# Substitutions in a minibinder designed against YbeY

The target was the rRNA maturation RNase YbeY from the Parcubacteria group.

Target sequence: MKVLVESLDARLDHLKPAVKKTAIKVAGFLKQKNVYLEVCLLPTRLMNKNVLSFPAPKGFPRPDIKGRWLGEIYLNPSYIKENGENLVFMLIHGFLHLLGYMHDKKSDRIKMQNKEKELLQFLRIKL

Starting minibinder, 76 residues: NEEDKEEKKEKFRAFFRSARGNFNKYYEEIAKKLLEHIPDNGSPDDDEEEIRKFIRKRRRPRVKSYERYYERKFLQ

The predicted pose of the binder on its target:
Amino acid sequence: MKVLVESLDARLDHLKPAVKKTAIKVAGFLKQKNVYLEVCLLPTRLMNKNVLSFPAPKGFPRPDIKGRWLGEIYLNPSYIKENGENLVFMLIHGFLHLLGYMHDKKSDRIKMQNKEKELLQFLRIKL
Amino acid sequence: NEEDKEEKKEKFRAFFRSARGNFNKYYEEIAKKLLEHIPDNGSPDDDEEEIRKFIRKRRRPRVKSYERYYERKFLQ
């Protein structure tokens, strides 16, 4: 897998390597091969929310990309920290959304929550 | 024959119009969602312009180069 991590605030640049490494581990656990993901780190002034994710558009593949484009994930690490949340968990949550996991219905929420738990255990993260 | 070639070109044009529309809608939705989450304090007009510039930078140059690439692949 290939991950591009960008930041819209230089104070977030130090988080890029850990976000990239985590995304690669998550893709490996989920058996996602030949995929491309973009992650953008934002300050609260540009996004007063923890995470937004946007699955790749249908019918417009990117010829500049080797493999399957998953889409884009937007994260606000300061918001996540200030609200007692976990950055890795929010990355996992966004990643699963790009793969089509849903949480509208109870059965969908249970499936997504179970997968999130598996990934947190794999990454040795306690919430 | 030439009629078959012209039919392929028209099918490509229809395909690319739809694909370009989906691509444009994707970045319009991202911009809309980010703008919905700009806080009311500070300098919201400058922050909105920063987001719009970021989205334009990700969208504009890709569409032209992609059209030429797909046209070649589609009409081989």
């Amino acid at each position: 897998m290939k991950v591009l991590v960008e930041s819209l605030d230089a104070r977030l640049d130090h988080l890029k390597p850990a976000v990239k490494k985590t995304a690669i581990k998550v893709a490996g656990f989920l058996k996602q091969k030949n995929v491309y993901l973009e992650v953008c780190l934002l300050p609260t002034r540009l996004m007063n929310k923890n995470v937004l994710s946007f699955p790749a558009p249908k019918g417009f593949p990117r010829p500049d990309i080797k493999g399957r484009w998953l889409g884009e994930i937007y994260l606000n690490p300061s918001y996540i920290k200030e609200n007692g949340e976990n950055l890795v968990f929010m990355l996992i949550h966004g990643f699963l959304h790009l793969l089509g996991y849903m949480h509208d219905k109870k059965s969908d929420r249970i499936k997504m929550q179970n997968k999130e738990k598996e990934l947190l255990q794999f990454l040795r993260i306690k919430l | 024959n030439e009629e078959d070639k012209e039919e392929k070109k028209e099918k490509f044009r229809a395909f690319f119009r739809s694909a370009r529309g989906n691509f444009n809608k994707y970045y319009e939705e991202i911009a809309k969602k980010l703008l919905e989450h700009i806080p009311d304090n500070g300098s919201p007009d400058d922050d909105e312009e920063e987001i719009r510039k970021f989205i334009r930078k990700r969208r504009r140059p890709r569409v032209k180069s992609y059209e030429r690439y797909y046209e070649r692949k589609f009409l081989q």

All structures and reported effects on binding were computed, not measured.

## 1. Y26F, H37D, D47N

The variant carrying Y26F, H37D and D47N was predicted to be affinity-neutral, and the starting sequence remained the working design. In helix 1, binder Phe26 still lay against target Phe54, Pro57, Trp69 and Glu72, but lacked the tyrosine's hydrogen bonds to the target backbone. Binder Asp37 traded the histidine's contacts for a salt bridge to target Lys49, while Asn47 in helix 2 gave up one to target Arg45. Gains and losses may have cancelled.

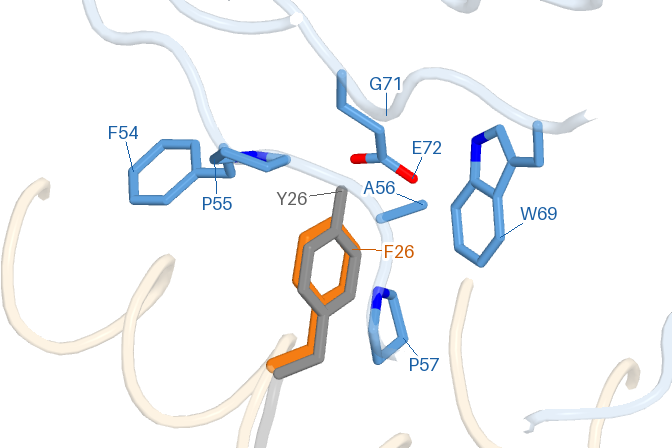
Y26F beside target Phe54, Pro57, Trp69 and Glu72, with the old side chain gray, the new one orange and target residues blue. Dashes in these pictures mark polar contacts in a single prediction; some don't hold up in repeat predictions, and the text doesn't count them.

## 2. Y26D, Y27K, P39R

Relative to the working design, Y26D, Y27K and P39R gave a far poorer predicted binder. The variant could not be placed reliably, so its contacts were unknown. Binder Tyr26 had covered the patch around target Phe54 and Trp69, Tyr27 had hydrogen-bonded to target Glu72, and Pro39 had rested near target Arg45. Charged side chains probably suited the largely nonpolar patch poorly.

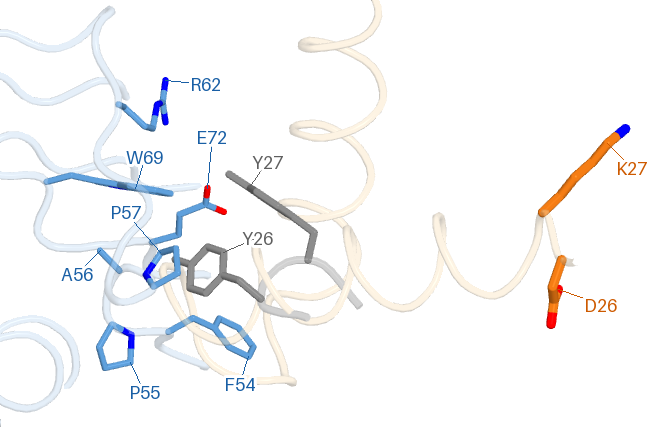
Y26D and Y27K, overlaid on the earlier design's pose, near target Phe54, Trp69 and Glu72.

## 3. P39Q, D47Y, R58K

Given P39Q, D47Y and R58K, the variant was expected to bind about as well as the working design and was not kept. Binder Tyr47 retained contact with target Arg45 but lost the salt bridge, while loop residue Gln39 added a main-chain hydrogen bond to that arginine. Binder Lys58 preserved the salt bridges to target Glu6, Glu38 and Glu72, suggesting that either basic side chain suited this acidic cluster.

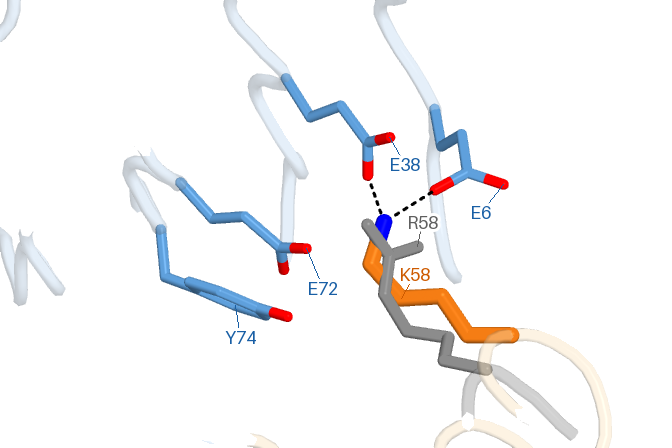
R58K with target Glu6, Glu38, Glu72 and Tyr74.

## 4. N22Y, Y26W, I30F

The combination of N22Y, Y26W and I30F was classified as strongly affinity-reducing in the prediction. No dependable binding arrangement emerged. Previously, binder Asn22 had hydrogen-bonded to the backbone of target Lys58, and binder Tyr26 and Ile30 had both contacted target Phe54. Enlarging residues on successive turns of helix 1 may have crowded this face, although no single substitution could be blamed.

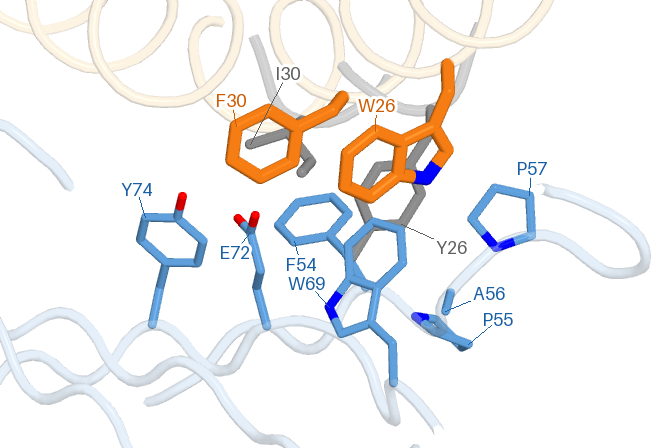
Y26W and I30F near target Phe54, Trp69 and Tyr74.

## 5. E29L, R58Y, Y66S

Compared with the working design, E29L, R58Y and Y66S made predicted binding much weaker. Binder Tyr58 only grazed target Glu6, where arginine had bridged the acidic cluster. In helix 3, Ser66 kept contact with target Phe60 but lost the tyrosine's hydrogen bonds to target Arg62 and Asp64. Binder Leu29 settled against target Phe54 and binder Arg59 paired with target Glu72, apparently without making up for these losses.

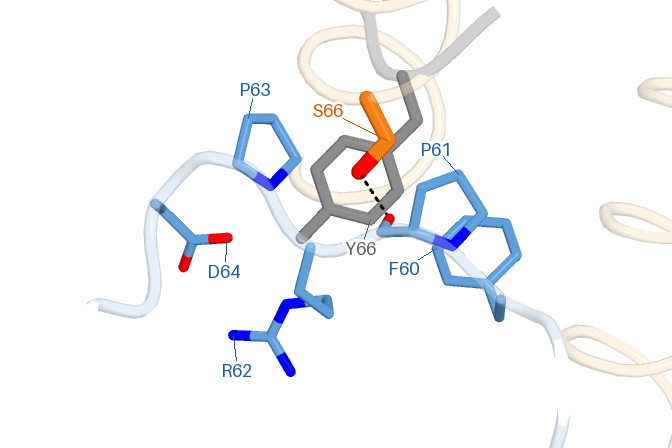
Y66S beside the target loop from Phe60 to Asp64.

## 6. F16Y, L34I, F54Y

With F16Y, L34I and F54Y, the variant was expected to roughly equal the working design, which stayed unchanged. Binder Tyr54 kept its ring against target Leu8, Cys40 and Tyr74 and added a hydrogen bond to target Glu6. Binder Tyr16 still met target Phe60, whereas Ile34 retained target Tyr74 but lost Met47. These conservative exchanges brought an extra hydrogen bond but no net benefit.

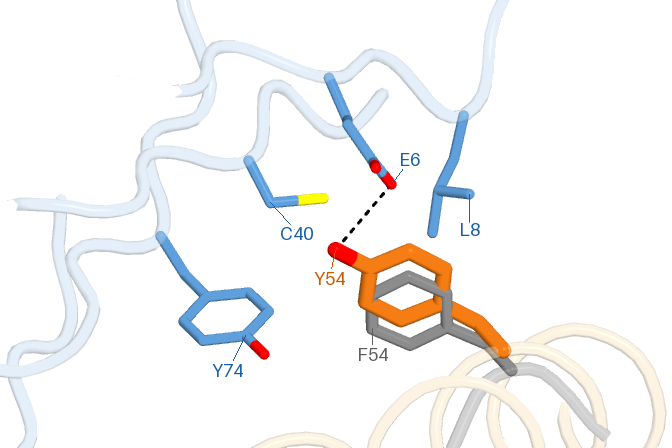
F54Y among target Glu6, Leu8, Cys40 and Tyr74.

## 7. N22D, E50N, R62M

The variant bearing N22D, E50N and R62M was predicted to be affinity-reducing. Binder Asp22 lost the hydrogen bond to the backbone of target Lys58, and Asn50 in helix 2 lost the salt bridge to target Arg45. Binder Met62 removed a positive charge from beside target Arg62, but also a salt bridge to target Glu38. The combined loss of polar contacts plausibly outweighed any relief of repulsion.

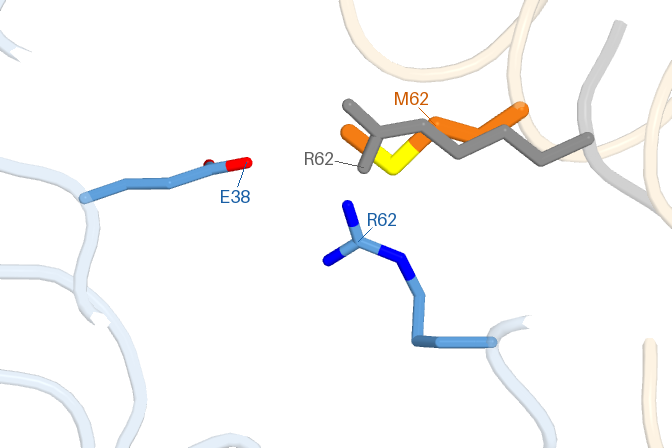
R62M with target Glu38 and Arg62.

## 8. D47N, R58K, S65I

Relative to the working design, D47N, R58K and S65I produced a better predicted binder, and all three were carried forward. Binder Asn47 replaced a salt bridge with hydrogen bonds to both the side chain and backbone of target Arg45, as suits an amide that can donate and accept. Binder Lys58 maintained the bridges to the acidic cluster, and Ile65 brushed target Asp64. Because D47N and R58K had each appeared in neutral variants, the gain may have depended on the combination.

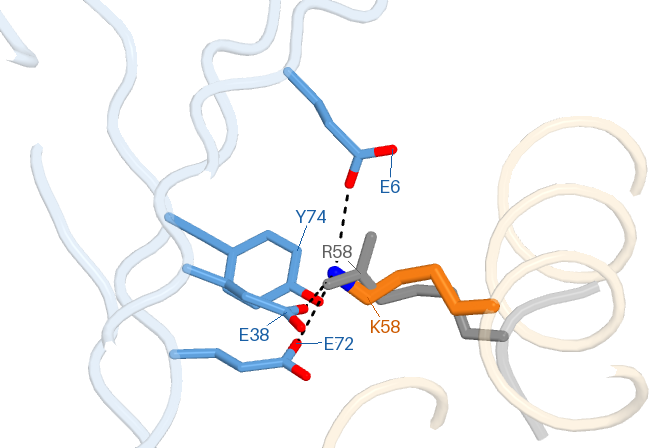
R58K among target Glu6, Glu38, Glu72 and Tyr74.

## 9. A19G, Y26W, Y66L

Given A19G, Y26W and Y66L, the variant was expected to bind much like the new working design and was set aside. Binder Trp26 covered the same patch as tyrosine, hydrogen-bonding to the backbone of target Pro55 instead of Phe54 and Glu72. Binder position 66 shifted its contact from target Pro63 to Pro61, and position 19 remained marginal. The patch thus appeared to have room for an indole ring.

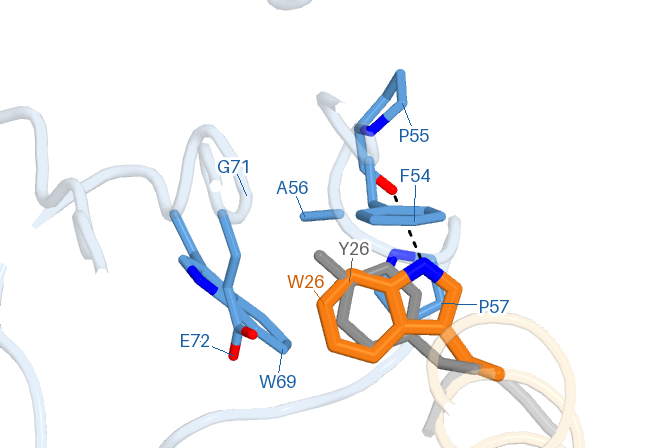
Y26W beside target Phe54, Pro55, Pro57, Trp69 and Glu72.

## 10. K33E, I38V, Y69D

The set K33E, I38V and Y69D was computed to be strongly affinity-reducing. Binder Tyr69 in helix 3 had rested on target Pro63, whereas Asp69 made no lasting contact. The shorter Val38 in the binder loop scarcely reached target Leu46, although binder Glu33 still met target Phe54. Aromatic rings pair well with proline, so lost nonpolar contact was a likely contributor; the added negative charge may also have mattered.

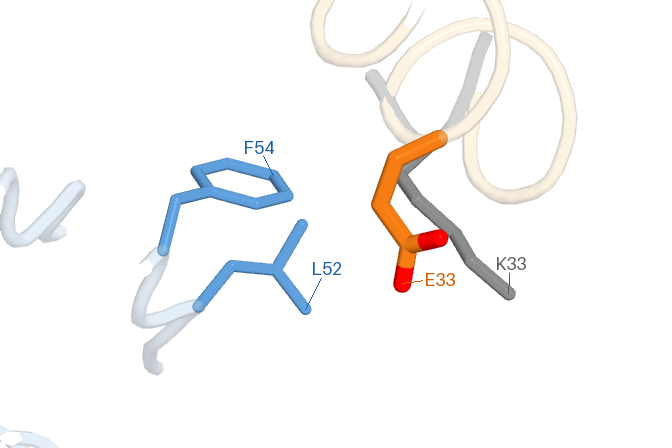
K33E next to target Leu52 and Phe54.

## 11. I30F, K58Y, R62L

Against the working design, I30F, K58Y and R62L yielded a much poorer predicted binder. Its position on the target was uncertain. Binder Lys58 and Arg62 had both formed salt bridges with target Glu38 and Glu72, so removing both charges probably left the acidic cluster without a partner. Binder Phe30 may also have been too bulky for the space by target Phe54 and Tyr74.

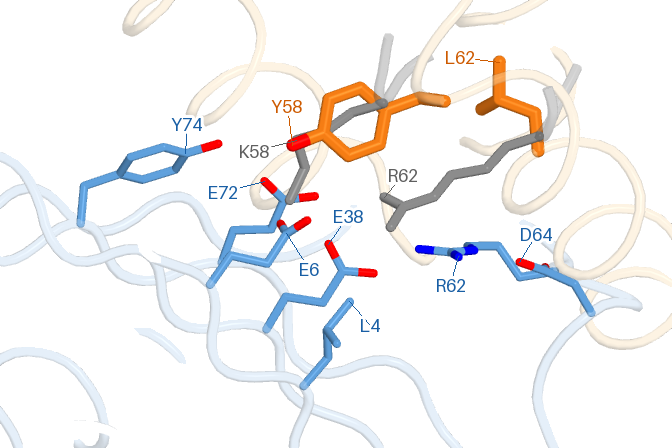
R62L and K58Y, overlaid on the earlier design's pose, near target Glu6, Glu38, Arg62 and Glu72.

## 12. F23I, Y26W, R62S

With F23I, Y26W and R62S, the variant was expected to surpass the working design in binding, and it took that role. Binder Ile23 contacted target Phe60 and Arg62 rather than Phe60 and Trp69, and Trp26 again hydrogen-bonded to the backbone of target Pro55. Binder Ser62 gave up the arginine's salt bridges but removed its charge from beside target Arg62, with which binder Arg59 gained a backbone hydrogen bond. Reduced repulsion may have helped in this setting, though earlier variants lacking binder Arg62 had fared worse and no substitution was isolated.

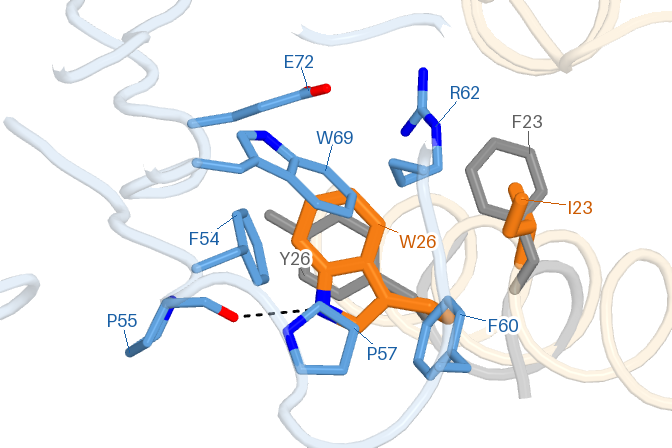
Y26W and F23I with target Pro55, Phe60, Arg62 and Trp69.

## 13. K33V, H37A, Y69D

The variant with K33V, H37A and Y69D was predicted to be strongly affinity-reducing. Binder Val33 and Ala37 kept their predecessors' partners, including the main-chain hydrogen bond from position 37 to target Asn48. Binder Asp69 retained target Pro63 but lost Pro61, and binder Arg59 lost its bonds to target Arg62 and Asp64. As in variant 10, aspartate may have loosened the hold on this target loop, although Y69D was never tested alone.

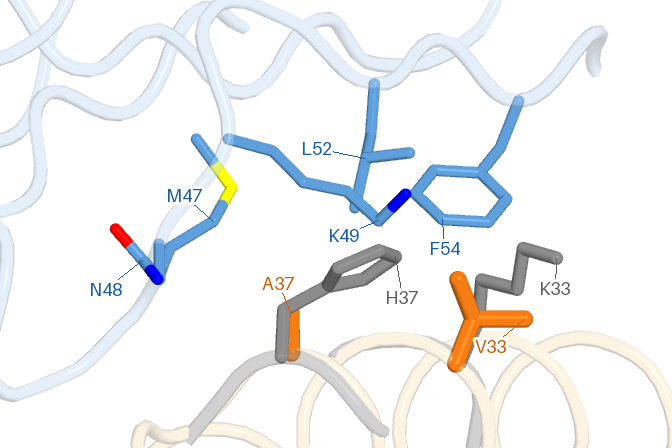
H37A and K33V near target Met47, Asn48, Lys49, Leu52 and Phe54.

## 14. R20I, E29H, K33V

Relative to the working design, R20I, E29H and K33V gave a roughly equivalent predicted binder and were not retained. Binder position 20 stayed off the interface, His29 gained contact with target Phe54, and Val33 met target Leu52 and Phe54 as lysine had. This tolerance of valine suggested that the drop in variant 13 arose mainly from H37A, Y69D or both.

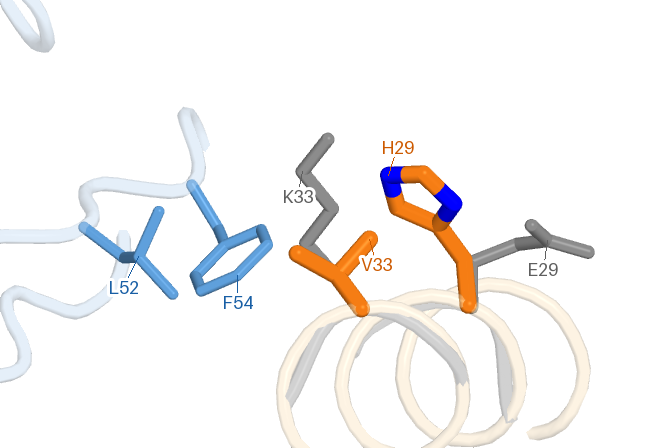
K33V and E29H beside target Leu52 and Phe54.

## 15. I30V, E50N, I55E

Given I30V, E50N and I55E, the variant was expected to fall far short of the working design in binding. Binder Val30 still reached target Phe54 and Tyr74, but Asn50 lost its hold on target Arg45 and Leu46, echoing variant 7. Binder Glu55 made no stable contact, where isoleucine had skimmed target Tyr74. Hydrogen bonds from binder Trp26 and Tyr27 also disappeared, suggesting a disturbance beyond the substituted sites.

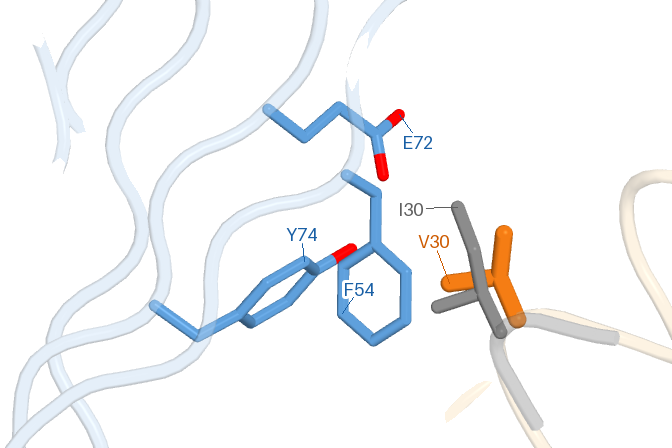
I30V with target Phe54, Glu72 and Tyr74.

## 16. F15M, P39E, K58R

The combination of F15M, P39E and K58R was computed to be affinity-reducing. Binder Met15 lost the phenylalanine's contact with target Pro61, while Arg58 kept the bridges to the acidic cluster. Binder Glu39 gained a main-chain hydrogen bond with target Arg45, but binder Asn47 lost its bond to that backbone and Ile38 parted from target Leu46. These losses seemed a likelier cause than the exchange of basic residues.

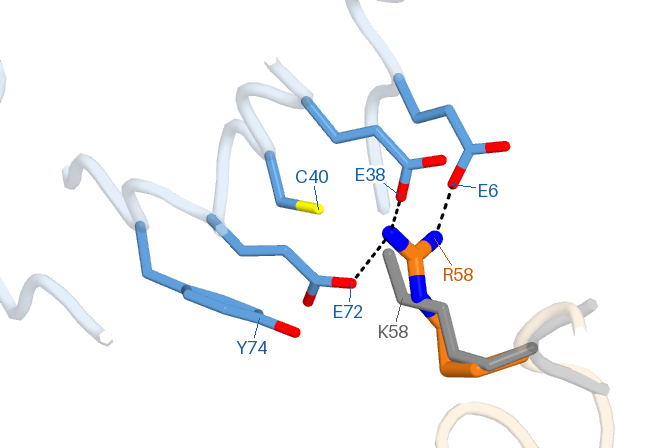
K58R among target Glu6, Glu38, Cys40, Glu72 and Tyr74.

## Final design and target preferences

Variant 12 was the best overall and was predicted to bind far better than the starting design. It combined D47N, R58K and S65I with F23I, Y26W and R62S.

Final sequence: NEEDKEEKKEKFRAFFRSARGNINKWYEEIAKKLLEHIPDNGSPDDNEEEIRKFIRKKRRPSVKIYERYYERKFLQ

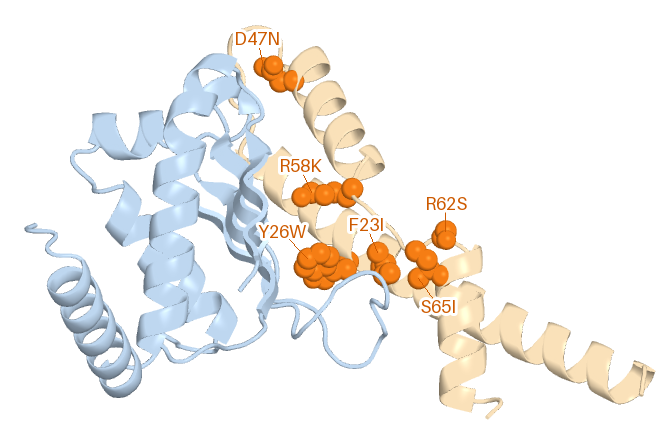
The final complex, with the target pale blue, the binder pale orange and side chains that differ from the start as orange spheres.

On helix 1, the predictions favored an aromatic residue at binder position 26 against target Phe54, Pro57 and Trp69, supported by binder Tyr27 bonding to target Glu72 and an aliphatic Ile30. Target Glu6, Glu38 and Glu72 called for lysine or arginine at binder position 58, with an aromatic ring at position 54 covering target Leu8, Cys40 and Tyr74. Binder Arg62 was dispensable in the final setting.

Target Arg45 and Leu46 were best served by binder Asn47 and Glu50, with nonpolar support from Ile38 and Ile51. The target loop from Phe60 to Pro63 favored nonpolar and aromatic partners, supplied by binder Phe15, Ile23, Tyr66 and Tyr69.

The predictions disfavored variants that put charges at binder positions 26 and 27, phenylalanine at 30, asparagine at 50, tyrosine at 58 or aspartate at 69. Because substitutions always came in groups, each of these preferences remained an inference.